The surface of the target that this binder covered was built mostly from helices, with short loops between them. It was rich in arginine, with acidic residues close by and greasy patches of leucine, isoleucine, valine and phenylalanine in between. The target was a DUF1330 domain-containing protein from a Gammaproteobacteria bacterium, possibly one domain of a longer chain; DUF stands for domain of unknown function. Every structure here, and every gain, loss or tie, was a computational estimate, not a measurement.

The target chain: MSAYLIMDITAHDQERYKLGNHLDVVPAIAARYRGRFRVRGGNMEVLEGSWRPQRLVMIEFPGMKDLLAFYHSEEYRPFRDIRQRSAESRILAVESLADS

The binder was a minibinder that met this surface with two helices. The starting design: MSAREEFERKAAELYVELMKIVLEIDDMEKAAEKRLAERGGSEEEFKRLKARFRDIYKAAHSVVKKIVDTLKEIAKELEKQ

Computed backbone of the complex, before any changes:
Amino acid sequence: MSAYLIMDITAHDQERYKLGNHLDVVPAIAARYRGRFRVRGGNMEVLEGSWRPQRLVMIEFPGMKDLLAFYHSEEYRPFRDIRQRSAESRILAVESLADS
Amino acid sequence: MSAREEFERKAAELYVELMKIVLEIDDMEKAAEKRLAERGGSEEEFKRLKARFRDIYKAAHSVVKKIVDTLKEIAKELEKQ
Repeated sequence: MSAYLIMDITAHDQERYKLGNHLDVVPAIAARYRGRFRVRGGNMEVLEGSWRPQRLVMIEFPGMKDLLAFYHSEEYRPFRDIRQRSAESRILAVESLADS
Repeated sequence: MSAREEFERKAAELYVELMKIVLEIDDMEKAAEKRLAERGGSEEEFKRLKARFRDIYKAAHSVVKKIVDTLKEIAKELEKQ
């Protein structure tokens, strides 16, 4: 089963946030864990409800093990830390439908 | 692993180290703000302190961007070979 890292990010310090997100390096780190960005701040249309995200990121991994290894990796840690200091985030990991 | 893939991996490792330096500067700002608060610093003093650190962050952003952009250009040149 694939797993999706879904991140709802509201940056309150754009300068610091851009340092942790501006570069292609984070995608390169994710790729080492076989992660692939599928959404990275794309346009959104709110269709129902009061949820009004400012920025969504979605990264697809081959499985939850790969996703968690990326998220907790030493390579990703400095980028995770600066994001946490520069933005409010709501983040979850979710598995895809089971393969037949 | 190809030479291109190894170069890109090393470049990412270098960027990780640069981000650690940025985090240390952020920790220094927090420590400076704490010390100013302990001595009863004025609102104007806090604003001035934050502005000075903002200048440091802007400089750090510029340097990091230049390094990473240049490394990306080099990686592309290696791929053409």

In that design, L23 and M19 on the binder's first helix packed on target residues such as P78 and I82. D26, D27 and E29 paired with target arginines, R16 and R85 among them, while K30 sat close to those same two with a matching positive charge. From the second helix, Y57 packed on the target's R16 and H61 on its L19.

The first variant carried A12L, D26M and K30E, all on helix 1. Together, these swaps were predicted to render the binder far more potent at binding the target. A12 had hardly met the target's V25; L12 packed on its I29 and R32. M26 gave up D26's salt bridges with R16 and R85 but packed on both, and on I82. E30 turned a like-charge clash with R16 and R85 into salt bridges. That charge reversal probably helped, though the swaps came together and can't be credited separately. All of them were carried forward.

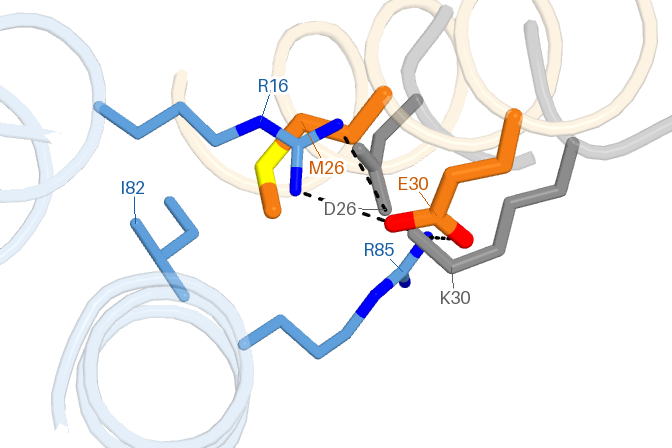
Close-up of D26M and K30E, with the old side chains gray, the new ones orange, and the target's R16, I82 and R85 blue. Dashes in these pictures mark polar contacts in a single prediction; the text follows the consensus of the predictions, so the two can differ.

Next came Y57E, on helix 2. One would have expected this variant, compared with the best design so far, to bind the target more weakly. Y57 had packed on the target's E15, R16 and L19 and hydrogen-bonded to R16. E57 kept hold of R16 through a salt bridge, but the other packing went. The likely reason is that a charged side chain couldn't replace the tyrosine's broad aromatic ring. Y57 stayed.

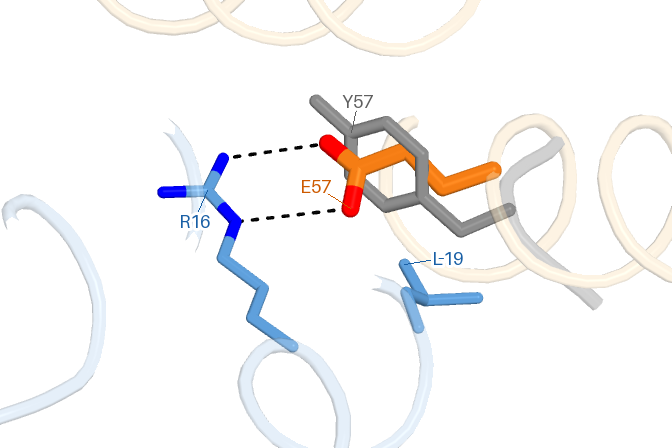
Close-up of Y57E, with the old binder laid onto the new pose and the target's R16 and L19 drawn.

Change: L12S, E30Q and Y57F. Predicted effect on the binder's hold on the target: far looser. S12 only grazed R32, where L12 had packed on I29 and R32. Q30 made no lasting contact, where E30 had bridged R16 and R85. F57 still packed on R16 and L19 but lost E15 and the hydrogen bond to R16. Each swap gave something up, and the loss of charge at position 30 may have mattered, but this variant couldn't say which swap cost most. None was kept.

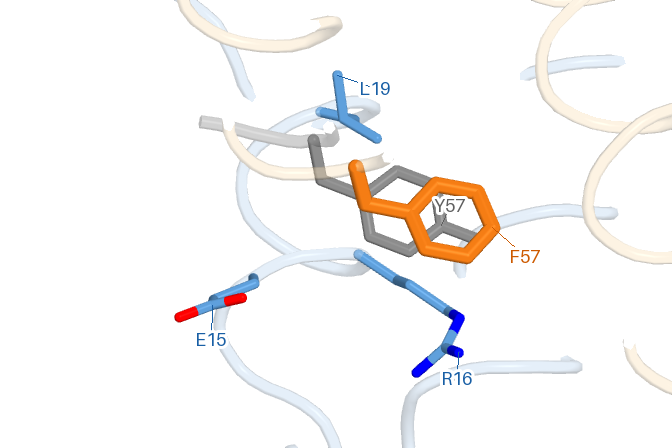
Close-up of Y57F, with the target's E15, R16 and L19 drawn.

Then M19A, on helix 1. Regarding the target, this variant was predicted to be about as good a binder as the best design so far. M19 had packed on the target's P78, F79 and I82; A19, much smaller, kept P78 and F79 and lost I82. Elsewhere, the binder's V64 picked up packing on L19 and L23 of the target, which may have made up the difference. With no clear gain, M19 stayed.

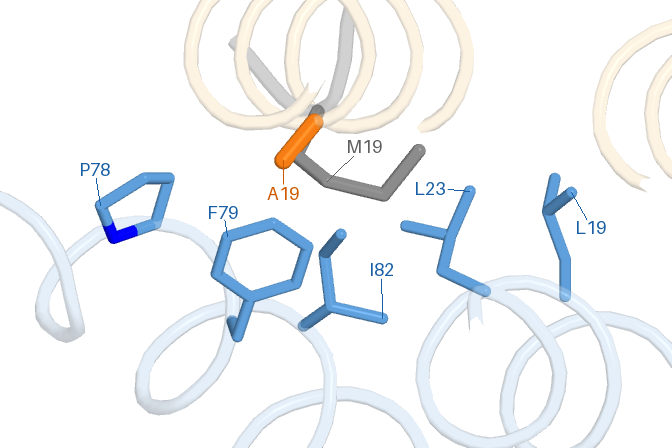
Close-up of M19A, with the target's L19, L23, P78, F79 and I82 drawn.

At the next position along the same helix that we looked at, the swap was E29P. It was predicted to render the binder far less potent at binding the target. E29 had formed a salt bridge with the target's R16, while sitting near D13, another acid. With P29, the model gave no placement reliable enough to read contacts from. Proline tends to disrupt a helix, and that is the probable trouble here. E29 stayed.

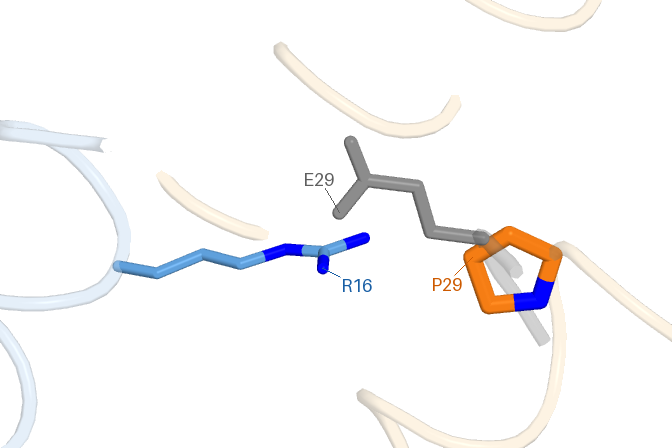
Close-up of E29P, with the target's R16 drawn.

One residue further on was E30A. One would have expected this variant to bind the target more weakly than the best design so far. E30 had bridged the target's R16 and R85; A30 made no lasting contact with either, and Y57 lost its hydrogen bond to R16 as well. The simplest inference is that alanine had no negative charge to offer those arginines. E30 stayed.

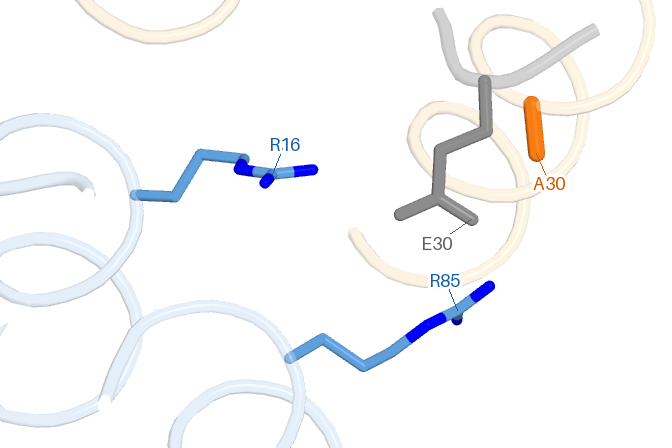
Close-up of E30A, with the target's R16 and R85 drawn.

Change: L12F, Y57W and A60I, the last two on helix 2. Predicted effect on the binder's hold on the target: far looser. F12 kept the packing on I29 and R32 and added E75. W57 held on to R16 and L19 but lost E15 and the hydrogen bond to R16. I60 packed on L19, as A60 had. Those contacts don't account for so large a drop, and nothing here separated the three swaps. None went forward.

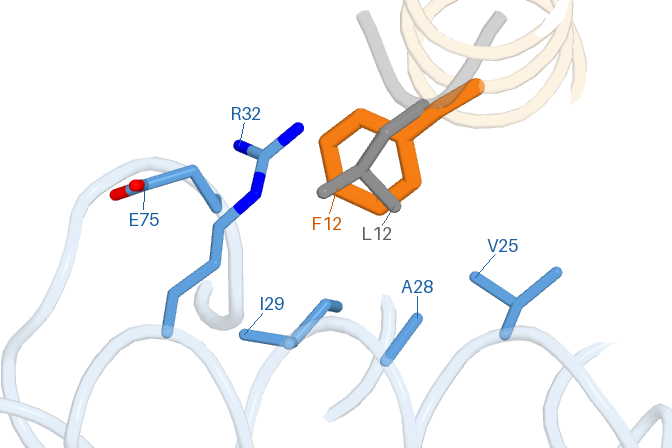
Close-up of L12F, with the target's V25, A28, I29, R32 and E75 drawn.

Then V64Q, in the middle of helix 2. Regarding the target, this variant was predicted to be a better binder than the best design so far. V64 had made only slight contact with the target's H22. Q64 packed on H22, and its side chain hydrogen-bonded to the backbone of L19. Glutamine's polar end probably suited this spot, since it could form a hydrogen bond that valine's side chain cannot. Q64 was carried forward.

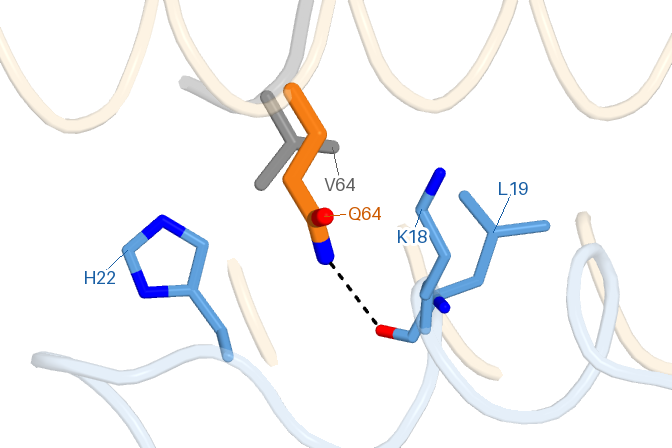
Close-up of V64Q, with the target's K18, L19 and H22 drawn.

The next variant joined L23V and R39S on helix 1 with H61Y on helix 2. Together they were predicted to render the binder less potent at binding the target. V23 still packed on P78, D81 and I82 but lost the R85 contact that L23 had made. Position 39 had no lasting contact before or after. Y61 kept K18 and added L19. Valine's smaller size may have hurt at position 23, but E30 also lost its bridge to R16, and the swaps weren't separated. None was kept.

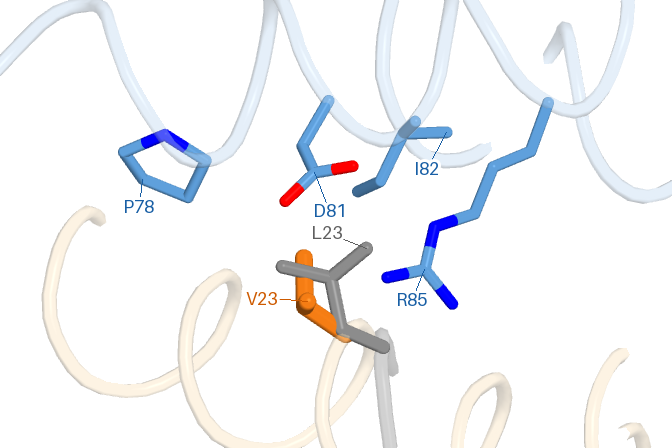
Close-up of L23V from the variant that also carried R39S and H61Y, with the target's P78, D81, I82 and R85 drawn.

L23V was then made alone. One would have expected this variant to bind the target far more weakly than the best design so far. Again V23 kept P78, D81 and I82 and lost L23's packing on R85, although its backbone now hydrogen-bonded to R85. So the swap was predicted to be harmful by itself, probably because valine is shorter than leucine and fills less space. Why the loss was milder in company, the contacts don't explain. L23 stayed.

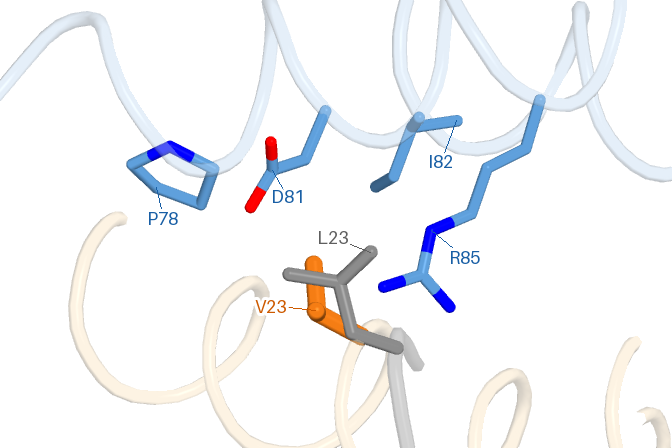
Close-up of L23V made alone, with the target's P78, D81, I82 and R85 drawn.

Change: Q64P, back on helix 2. Predicted effect on the binder's hold on the target: looser. Q64 had packed on H22 and hydrogen-bonded to the backbone of L19; P64 made no steady contact with the target. Nearby, V68 also lost its packing on H22 and V25. Proline's side chain has no polar group to replace glutamine's hydrogen bond, which probably accounts for part of the loss. Q64 stayed.

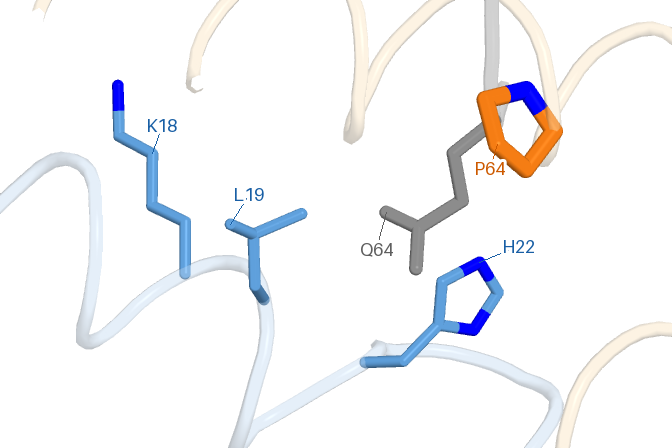
Close-up of Q64P, with the target's K18, L19 and H22 drawn.

Next was A60L, also on helix 2. Regarding the target, this variant was predicted to be a better binder than the best design so far. A60 had only brushed against the target's L19, whereas L60 packed on it properly. The likely reason is plain: a larger greasy side chain met a greasy neighbor. L60 was carried forward.

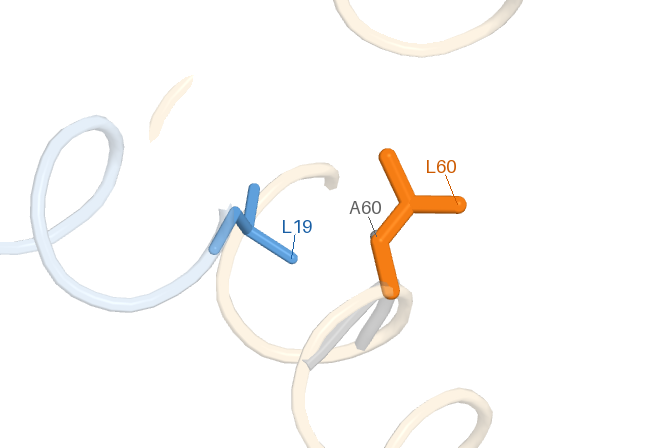
Close-up of A60L, with the target's L19 drawn.

We came back to helix 1 for E30R. This swap was predicted to render the binder far less potent at binding the target. E30's salt bridges with R16 and R85 disappeared, and R30 settled into no lasting contact of its own. L23 gained packing on R85, while Y57 lost E15. Putting a positive charge near two arginines probably invited repulsion. E30 stayed.

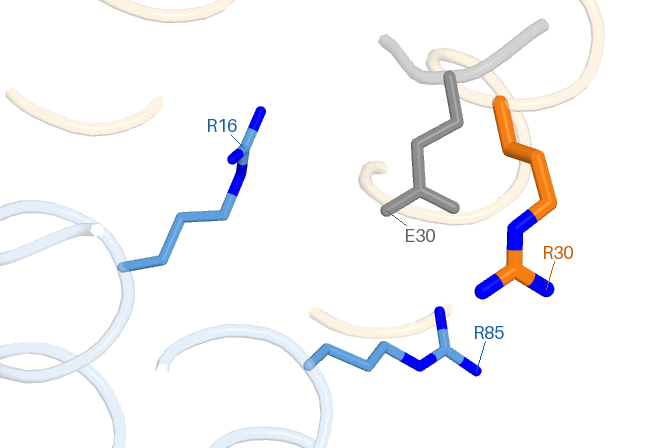
Close-up of E30R, with the target's R16 and R85 drawn.

The next variant combined Y15N and L23M on helix 1 with Y57R on helix 2. One would have expected it to bind the target far more weakly than the best design so far. N15 still packed on V25, as Y15 had. M23 kept D81 and I82, lost P78 and gained R85. R57 gave up the tyrosine's packing on E15, R16 and L19 and sat near R16 with the same charge. That repulsion may have contributed, but the swaps came as a set. None was kept.

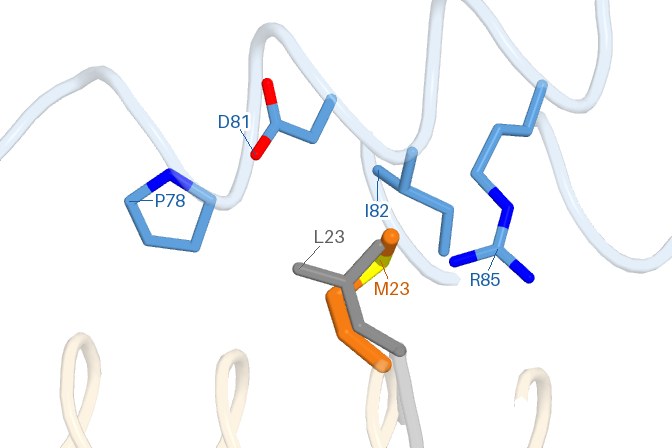
Close-up of L23M, with the target's P78, D81, I82 and R85 drawn.

Change: E30H. Predicted effect on the binder's hold on the target: far looser. Where E30 had bridged R16 and R85, H30 made no steady contact. M26 also lost its packing on I82, and Y57 its packing on E15, while L23 gained R85. Histidine brings no negative charge to pair with those arginines, which is the probable cause. E30 stayed.

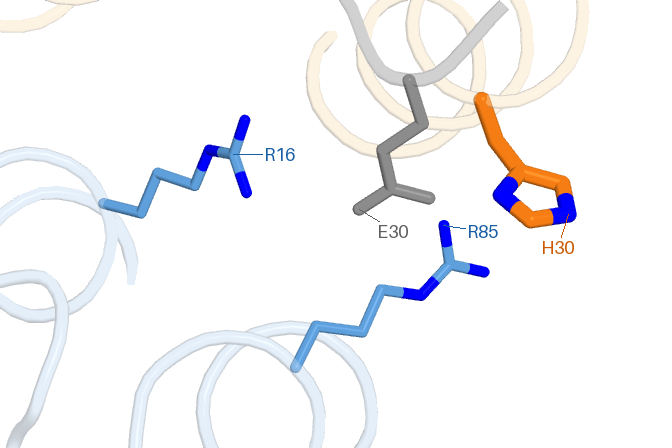
Close-up of E30H, with the target's R16 and R85 drawn.

Then came R9W and L23F on helix 1, with K72E near the end of helix 2. Regarding the target, this variant was predicted to be a far worse binder than the best design so far. W9 packed on R32 and E75, where R9 had made only light contact with R32. F23 lost P78 but gained R85, keeping D81 and I82. K72 had packed on D24 and formed a salt bridge with it; E72 did neither. An acid facing D24 was probably unwelcome, though the shares of the three swaps remain unknown. None went forward.

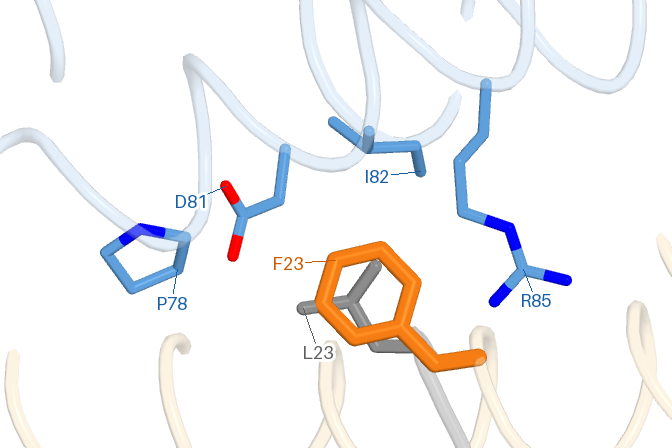
Close-up of L23F, with the target's P78, D81, I82 and R85 drawn.

On helix 1 again, the swap was K20S. It was predicted to render the binder less potent at binding the target. K20 had packed on P78 despite sitting near R77, which has the same charge. S20 escaped that clash but made no lasting contact, and L60 lost its packing on L19. Serine was probably too small to replace the packing of lysine's long chain. K20 stayed.

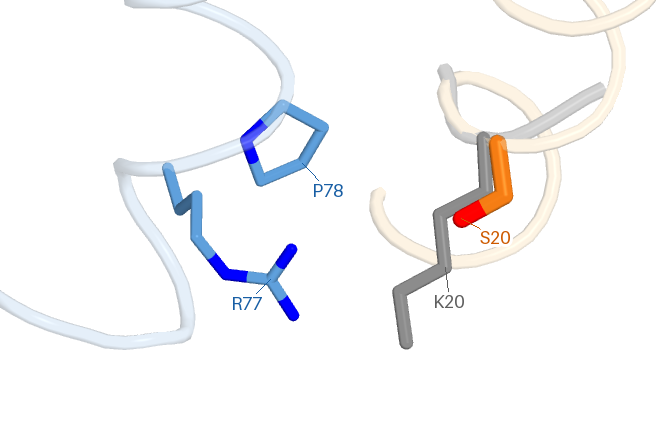
Close-up of K20S, with the target's R77 and P78 drawn.

Finally, V68H, on helix 2. One would have expected this variant to bind the target more weakly than the best design so far. V68 had packed on H22 and V25. H68 packed on L23 instead and hydrogen-bonded to D24. The new polar contact apparently didn't make up for the lost packing, perhaps because valine suits a greasy neighbor like V25 better. V68 stayed.

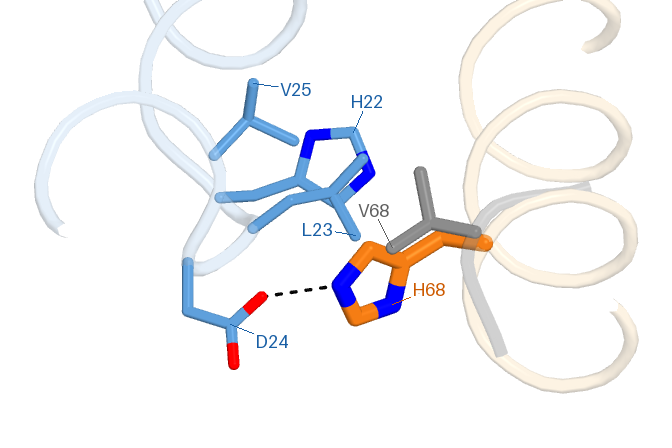
Close-up of V68H, with the target's H22, L23, D24 and V25 drawn.

That left the design carrying A12L, D26M, K30E, V64Q and A60L as the overall best, predicted to bind far better than the start. The final design: MSAREEFERKALELYVELMKIVLEIMDMEEAAEKRLAERGGSEEEFKRLKARFRDIYKALHSVQKKIVDTLKEIAKELEKQ

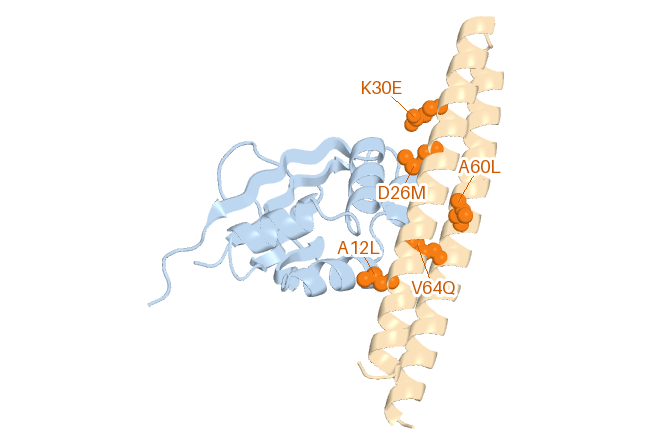
The whole final complex, with the target pale blue, the binder pale orange, and the side chains that differ from the start shown as orange spheres.

So what did this target want from a binder? The predictions most clearly favored an acid at position 30, close to the target's R16 and R85. Alanine, arginine and histidine each lost ground there alone, and glutamine did so in company. Aspartate was never tried.

Position 23 favored leucine, against P78, D81 and I82. Valine was predicted to be much worse by itself; methionine and phenylalanine appeared only in losing combinations. Position 57 favored tyrosine, packed around R16 and L19. Glutamate was worse alone, while phenylalanine, tryptophan and arginine were never tested apart from other swaps.

On helix 2, the predictions favored glutamine at 64, where it could reach the backbone of L19, leucine at 60 to pack on L19, and valine at 68 beside H22 and V25. On helix 1, lysine at 20 was favored over serine for its packing on P78. Position 19 looked more forgiving, since alanine did about as well as methionine. Leucine at 12 and methionine at 26 belonged to a winning set, so their own worth remains uncertain, as does that of lysine at 72, which was replaced only in company.

As for what to avoid, the predictions disfavored proline at 29 and 64, within the helices. They also spoke against removing the negative charge at 30, and against trimming side chains that pack well, with position 19 as the exception.